Substitutions in a nanobody against an Actinomadura DUF5318 domain-containing protein

Target, the DUF5318 protein or one domain of it: MRPRLVVDYGLAKRAALAELRSGSLTRDDACDAHPYLLRAAKHHGEPTEAPCPVCERERLTHVTYVYGDELGRYEGRVKATAELAAMDREYGEFRVYVVEVCQSCAWNHLAMSYVLGHGE

Starting nanobody (VHH): EVQLVESGGGLVQPGGSLRLSCAASGFTVSRAIFGWFRQAPGQEREFVALIVAYSGNTDYSDSAKGRFTISRDNAKNTVYLQMNSLKPEDTGVYFCAASLSGGVVPNSELYNYWGQGTQVTVSS

The predicted pose of the binder on its target:
Amino acid sequence: MRPRLVVDYGLAKRAALAELRSGSLTRDDACDAHPYLLRAAKHHGEPTEAPCPVCERERLTHVTYVYGDELGRYEGRVKATAELAAMDREYGEFRVYVVEVCQSCAWNHLAMSYVLGHGE
Amino acid sequence: EVQLVESGGGLVQPGGSLRLSCAASGFTVSRAIFGWFRQAPGQEREFVALIVAYSGNTDYSDSAKGRFTISRDNAKNTVYLQMNSLKPEDTGVYFCAASLSGGVVPNSELYNYWGQGTQVTVSS
């Protein structure tokens, strides 16, 4: 599996956290994960080693969404990372969005995005 | 209070162009993810384009690629959708959507804030 057009949102996350610490971004605004995202994190989320940057008491969960016209009924669906290798071989070009979520305080942010499809 | 106000819609002939604007207030554009969505009568809202304003990264639906460009102007706190080579199937109400938290994707159900929409009609 060879991801293409990889974007790492780490700099954006760092800047958002700096605004939170300075008070120009409120905790309510930063920790506002949509109820559907929280449900996805609870039922389909994959644990990470990283503690939540806001509450520091919970480890972040990754939720992986796939999107692309060639995915048909799977467009916009949550997938386990283990499924992506098979999808890379089975489908034409599609996008993957990895969202980090804290299930305790509702912090959420894009972690990565990349393109798969027609790989080997 | 967060508000999004779309403008720039109208009637245009096939092959024509329009530029939609989304004026944001109550937050700074540079922190948000913005999406443009559209809805034809009797259909669900369809993803068109997004911009991760913080990084400048963009993504497009297959129908928009090569014809539409999403962009931003941080000084005006405004996001744009430049639409070229318009087709009758592009007809619909175009909505601007935003998430301040940065954890959203092309899935419309994850955006927290929505404008009222602007009508785009492509017809001869």

In the starting model, the binder's CDR3 ran along the target strand at Asn108 to Leu110 and lay against a largely aromatic patch of target His34, Tyr36, Leu37, Tyr65, Tyr67 and Tyr97. It also met target Asp29 and Asp32, while CDR1 and CDR2 reached the target helix carrying Ala12, Ala15 and Glu19.

Every structure here was predicted, and every verdict on binding was computed from those structures rather than measured. Numbering is sequential along each chain, not by an antibody scheme, and both chains have a Leu110. Each mutant was made from, and compared with, the best design so far, called the reference. Substitutions always refer to the binder.

Mutant 1. Gly102Ala/Tyr111His changed two CDR3 residues. Gly102 had formed a backbone-to-backbone hydrogen bond with target Leu110, and Tyr111 had grazed target His34. On this prediction, the pair would make binding weaker. The mutant could not be placed reliably on the target. An added methyl group may have crowded the close approach of the two backbones, though neither substitution was tested alone.

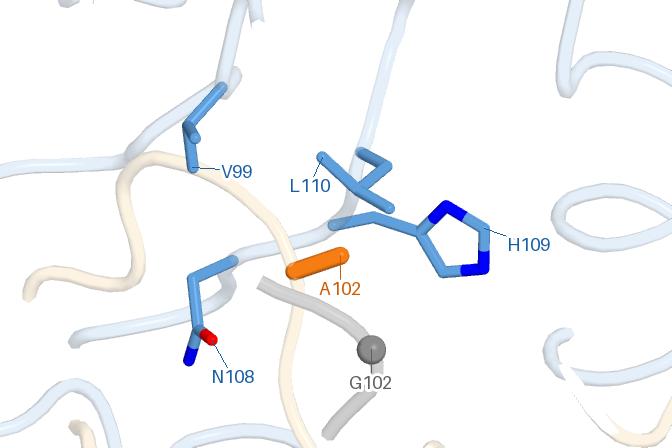
Gly102Ala overlaid on the reference pose, with the old residue gray, the new side chain orange and target Val99, Asn108, His109 and Leu110 blue. Here and below, any dashes link polar atoms that lie close in one sampled model; some don't hold up in repeat predictions, and the text doesn't count them.

Mutant 2. Val52Tyr/Leu110Trp enlarged two hydrophobic residues. Val52 in CDR2 had rested on target Tyr9, and Leu110 in CDR3 had sat among target His34, Tyr36, Leu37 and Tyr65. Predicted binding deteriorated sharply, and no trustworthy pose emerged. A site that accommodated leucine may have lacked room for an indole ring, but the tyrosine could also have been responsible.

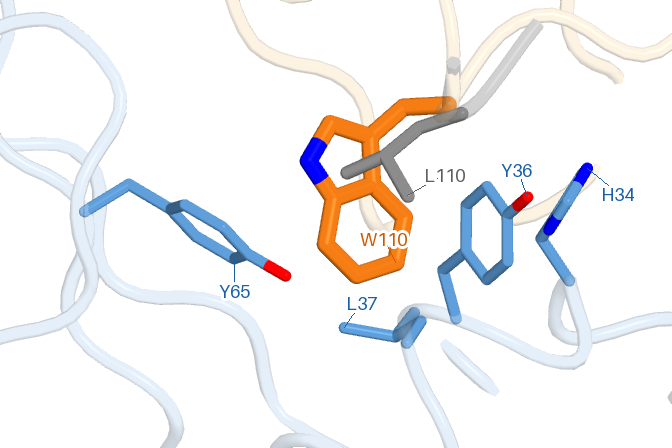
Leu110Trp overlaid on the reference pose, among target His34, Tyr36, Leu37 and Tyr65.

Mutant 3. Val104Tyr/Pro106Met altered the middle of CDR3, where Val104 had brushed target Leu110 and Pro106 had lain against target Tyr67 and Tyr97. Checked in silico, this looked like a major downgrade. The pose was too uncertain to read contacts from. Loss of the rigid proline ring and added bulk at 104 were both plausible causes.

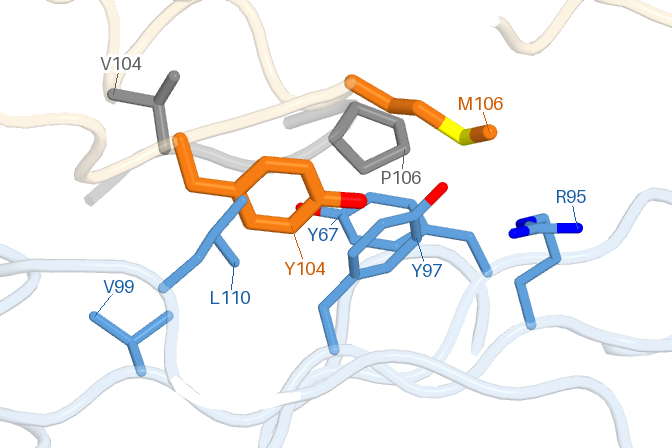
Val104Tyr/Pro106Met with target Tyr67, Arg95, Tyr97, Val99 and Leu110.

Mutant 4. Gly103Met put a long side chain on a CDR3 glycine whose backbone had hydrogen-bonded to target Asn108. Summary of the prediction: a setback. Met103 reached target Leu37 and Val99, but the hydrogen bond was gone. The new hydrophobic contact apparently did not make up for disturbing the backbone's fit.

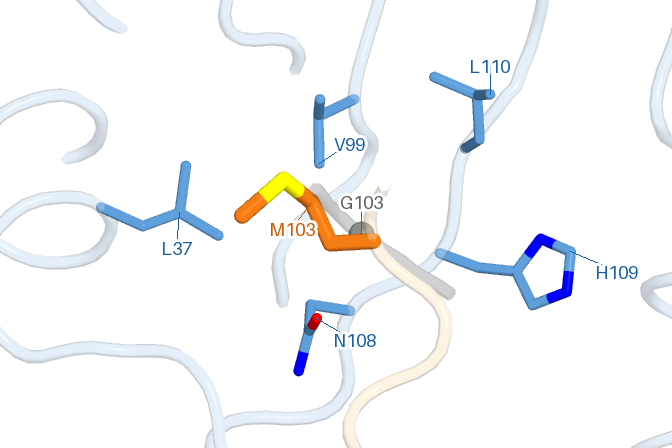
Gly103Met with target Leu37, Val99, Asn108, His109 and Leu110.

Mutant 5. Pro106Ala removed the CDR3 ring that had contacted target Tyr67 and Tyr97. As modelled, it would weaken binding. Ala106 retained only Tyr67. Contacts gained elsewhere, from binder Val52, Asp62 and Ser101 to target Leu110, Asp69 and Asn108 respectively, did not compensate. Proline probably served both to fit against the aromatic rings and to restrain the loop.

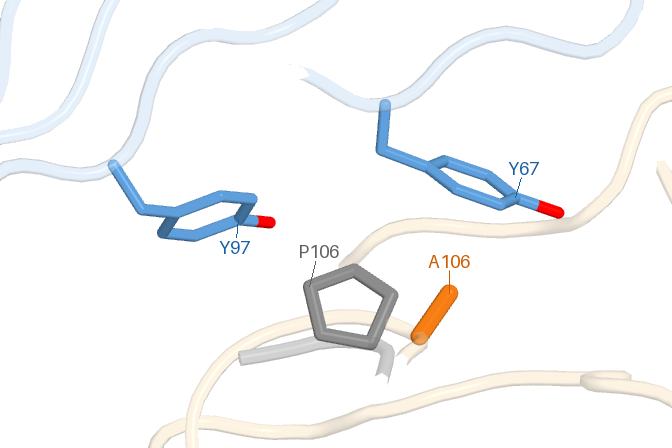
Pro106Ala beside target Tyr67 and Tyr97.

Mutant 6. Gly103Pro/Pro106Lys replaced the glycine bonded to target Asn108 and the proline lying on target Tyr67 and Tyr97. Computed binding deteriorated, and the model settled on no dependable pose. Proline restricts the backbone and lacks an amide hydrogen, while lysine is flexible and charged, so either could have unsettled this stretch of CDR3.

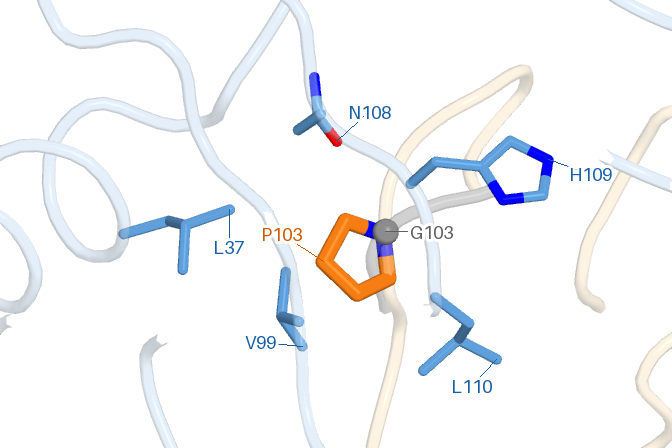
Gly103Pro with target Leu37, Val99, Asn108, His109 and Leu110.

Mutant 7. Arg31Lys/Leu100His changed two residues facing acidic groups. Arg31 in CDR1 had made a salt bridge to target Glu19 and touched target Leu25, and Leu100 in CDR3 had leaned on target Asp29. Checked in silico, the pair looked like an upgrade, and it became the reference. Lys31 kept the salt bridge and lay against Glu19 instead of Leu25, while His100 stayed on Asp29. These similar contacts did not explain the gain or show which substitution supplied it.

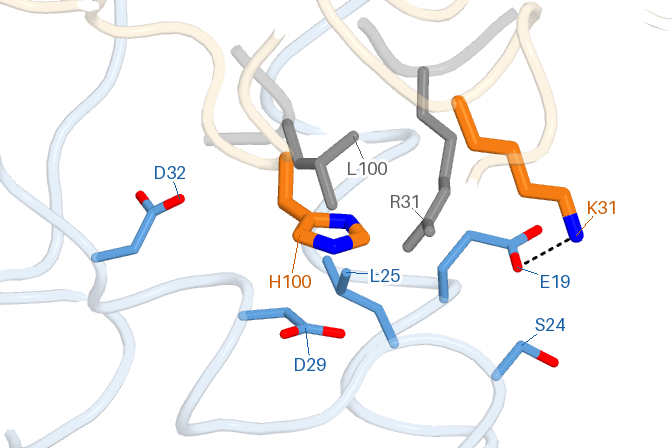
Arg31Lys/Leu100His with target Glu19, Ser24, Leu25, Asp29 and Asp32.

Mutant 8. Gly103Ala added only a methyl group to the glycine bonded to target Asn108. Summary of the computed result: a large setback. Ala103 touched target Asn108 and His109 without the hydrogen bond, and binder Val105 lost contact with target Tyr67. Since both a small and a long side chain had fared poorly, the position probably needed glycine's close approach or its unusual backbone angles.

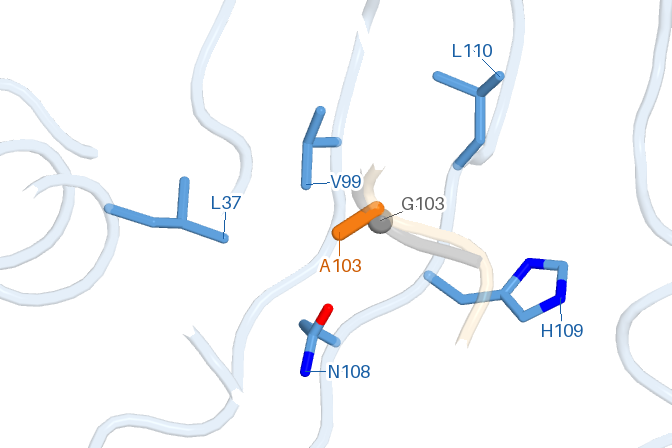
Gly103Ala with target Leu37, Val99, Asn108, His109 and Leu110.

Mutant 9. Ser101Gly removed a CDR3 side chain that had hydrogen-bonded to target Asp32 and Asn108. On this prediction, it would make binding much stronger, and it was carried forward. Gly101 bonded to Asp32 through its backbone, as binder His100 now did too, and binder Gly103 gained a backbone-to-backbone bond with Asn108. The run of glycines from 101 to 103 likely let the main chain settle closer to the target, outweighing the lost hydroxyl.

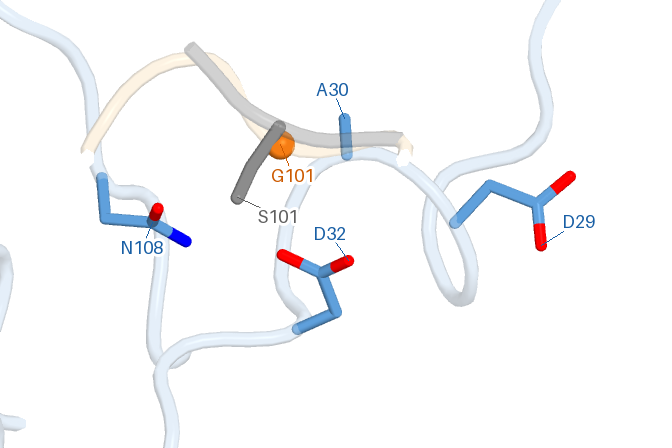
Ser101Gly with target Asp29, Ala30, Asp32 and Asn108.

Mutant 10. Tyr54Asn/Glu109Arg shrank a CDR2 residue and reversed a CDR3 charge. Tyr54 had covered target Ala15, Ala16 and Glu19, while Glu109 had touched target Tyr36 and made a backbone hydrogen bond to target His34. Predicted binding deteriorated greatly. Asn54 instead contacted target Ala12 and bonded to its backbone, Arg109 kept the glutamate's contacts, and binder Gly103 lost its backbone pairing with target Asn108. Uncovering the helix's small nonpolar residues may have been costly, although the charge reversal could also have shifted CDR3.

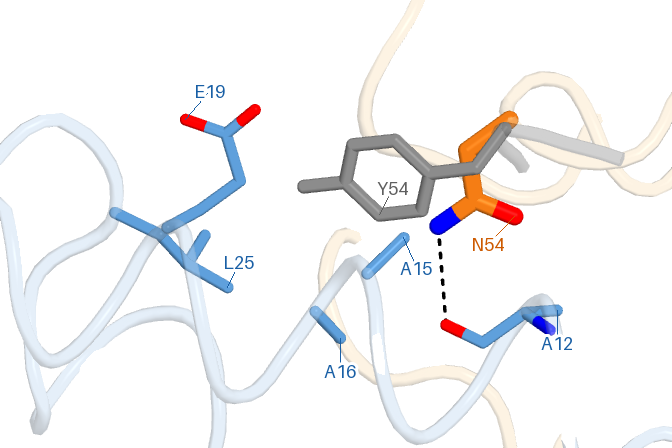
Tyr54Asn with target Ala12, Ala15, Ala16, Glu19 and Leu25.

Mutant 11. Gly103Asn/Tyr111Asn replaced the glycine paired with target Asn108 and the tyrosine at the edge of target His34. In silico, it looked like a severe downgrade. The binder took a different pose, with Asn103 just reaching target Leu110 and Asn111 just reaching target Val7. This fitted a need for glycine at 103, without excluding a role for Tyr111.

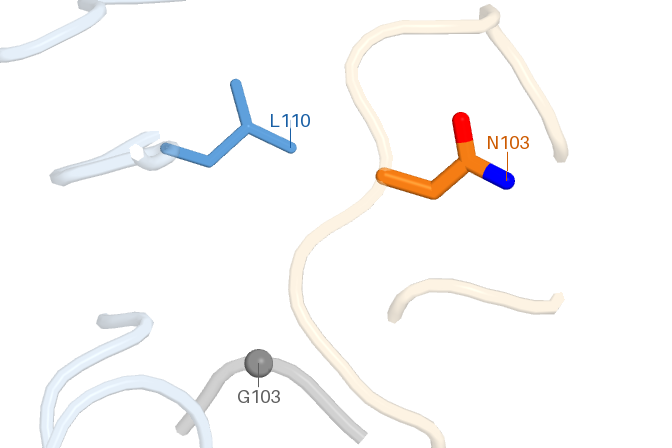
Gly103Asn near target Leu110, with the reference binder overlaid on the new pose.

Mutant 12. His100Leu restored the starting residue where histidine had touched target Asp29 and made a backbone hydrogen bond to target Asp32. Summary of the prediction: a neutral change, so His100 stayed. Leu100 kept only the Asp29 contact, while binder Ser99 gained a hydrogen bond to Asp32 and binder Lys31 one to the backbone of target Ser24. These may have offset the lost bond.

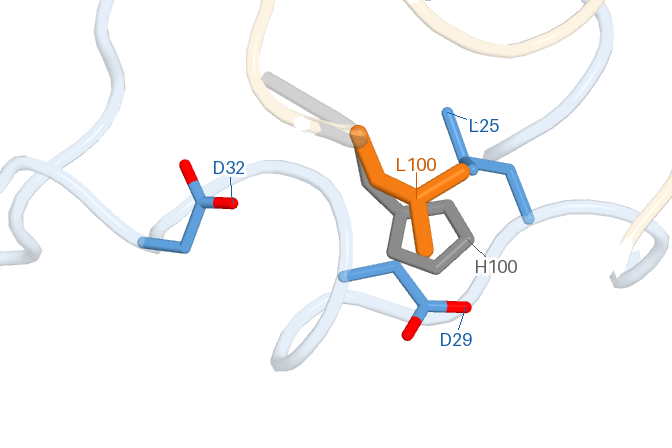
His100Leu with target Leu25, Asp29 and Asp32.

Mutant 13. Asn107Thr changed a CDR3 residue that had made a backbone hydrogen bond to target Tyr67. According to the model, it would make binding weaker. Thr107 lost the bond and only skimmed Tyr67. Threonine branches close to the main chain and may have disfavored a loop shape that asparagine adopts readily.

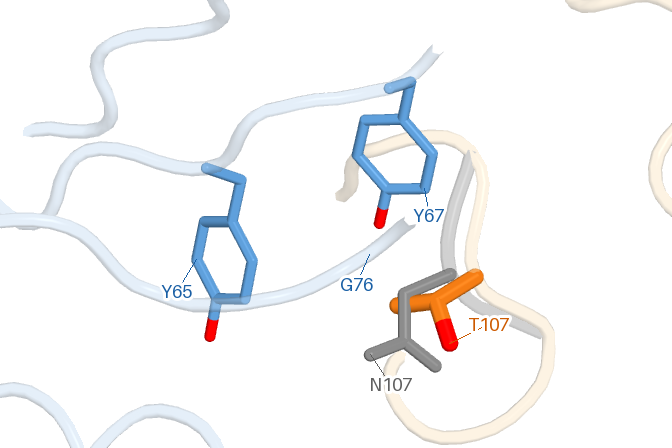
Asn107Thr with target Tyr65, Tyr67 and Gly76.

Mutant 14. Ile33Ser/Gly56Asp made two positions more polar. Ile33 in CDR1 had made marginal contact with target Leu110, and Gly56 in CDR2 had no consistent partner. Modelled binding improved, and the mutant became the reference. Neither new residue contacted the target steadily, but binder Tyr54 gained target Leu25 and binder Val105 lost target Tyr67. The contacts left the gain unexplained; either substitution might have acted indirectly through loop shape.

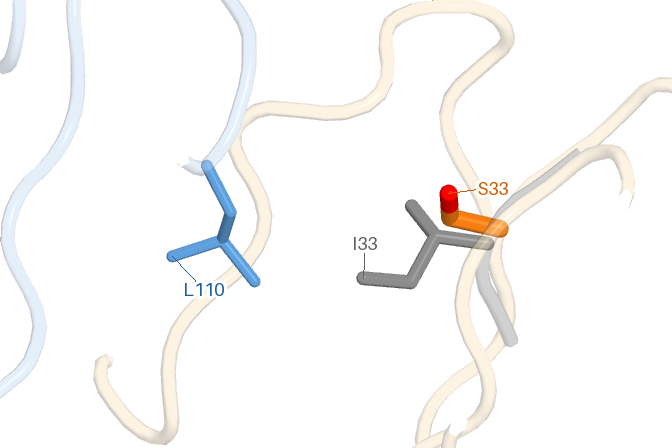
Ile33Ser near target Leu110.

Mutant 15. Lys31Arg restored the starting CDR1 residue where lysine had formed a salt bridge with target Glu19. Checked in silico, it looked like a wash, and Lys31 was kept. Arg31 only brushed target Glu19, Ser24 and Leu25, suggesting that the salt bridge contributed little here. Thus neither half of mutant 7 mattered much when reverted alone in a later background.

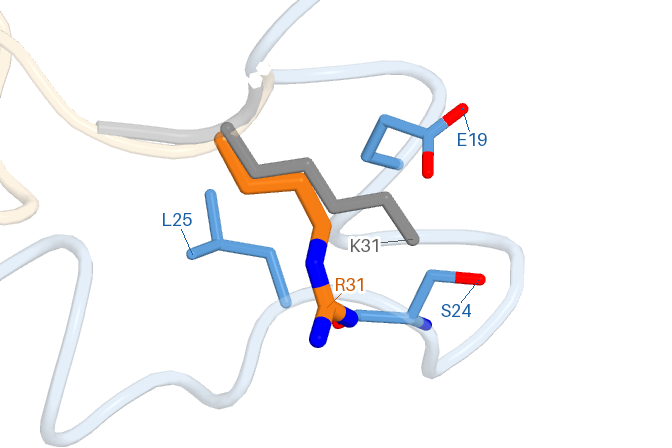
Lys31Arg with target Glu19, Ser24 and Leu25.

Mutant 16. Asn112His replaced a CDR3 residue that had hydrogen-bonded to both the backbone and the side chain of target Asp32. Summary of the computed result: a neutral change, which was not adopted. His112 kept the bond to the backbone and lay against target Asp32 and His34. Binder Leu110 also gained target His34, and binder Tyr60 made a backbone hydrogen bond to target Arg95. The added contacts plausibly balanced the lost side-chain bond.

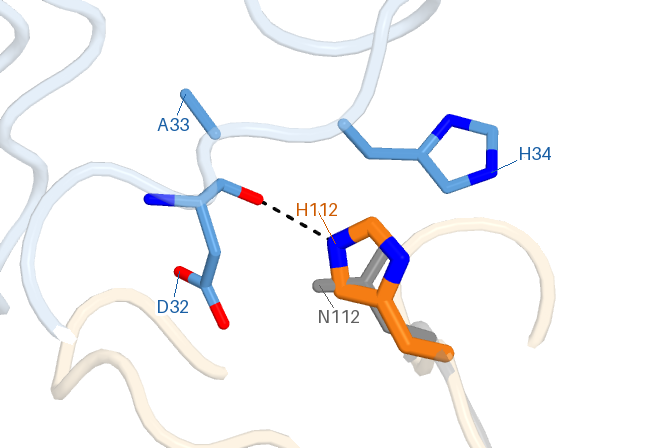
Asn112His with target Asp32, Ala33 and His34.

The best design overall was mutant 14, which carried Arg31Lys/Ile33Ser/Gly56Asp/Leu100His/Ser101Gly and was predicted to bind far better than the starting nanobody.

Final sequence: EVQLVESGGGLVQPGGSLRLSCAASGFTVSKASFGWFRQAPGQEREFVALIVAYSDNTDYSDSAKGRFTISRDNAKNTVYLQMNSLKPEDTGVYFCAASHGGGVVPNSELYNYWGQGTQVTVSS

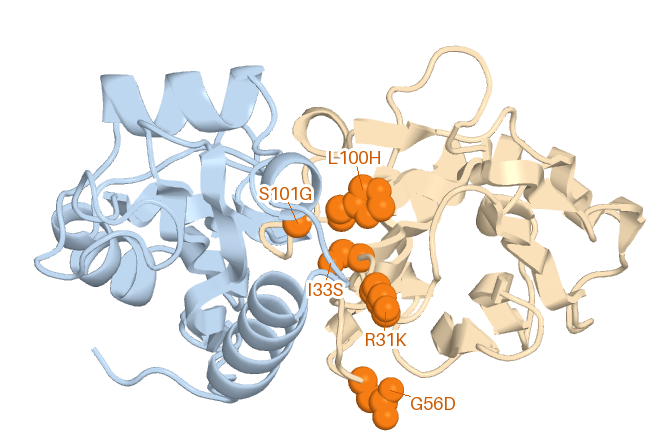
The final complex, with the target pale blue, the binder pale orange and the side chains that differ from the start as orange spheres.

Against this target, the predictions favored a CDR3 that laid its bare backbone against target Asp32, Asn108 and Leu110, with glycines at binder positions 101 to 103. Glycine at 101 gave the only large gain, and every mutant that replaced Gly103 lost ground, even when it added hydrophobic contact. The case for Gly102 rested on a double mutant.

On the target's aromatic patch, the predictions favored binder Pro106 against Tyr67 and Tyr97, followed by asparagine rather than threonine at 107. Binder Val105, never varied, and Leu110 supplied medium-sized aliphatic groups to the same patch, while the ring of binder Tyr54 covered the target helix at Ala15 and Ala16. The preferences at 54 and 110 came from paired substitutions, as did the benefit of polar Ser33 and Asp56. The rim was more tolerant, accepting lysine or arginine at binder position 31, histidine or leucine at 100, and asparagine or histidine at 112.

The changes to avoid, on these predictions, were adding side chains within the glycine run, removing Pro106, placing threonine at 107, enlarging 52 and 110 together, and combining a small polar residue at 54 with a positive charge at 109.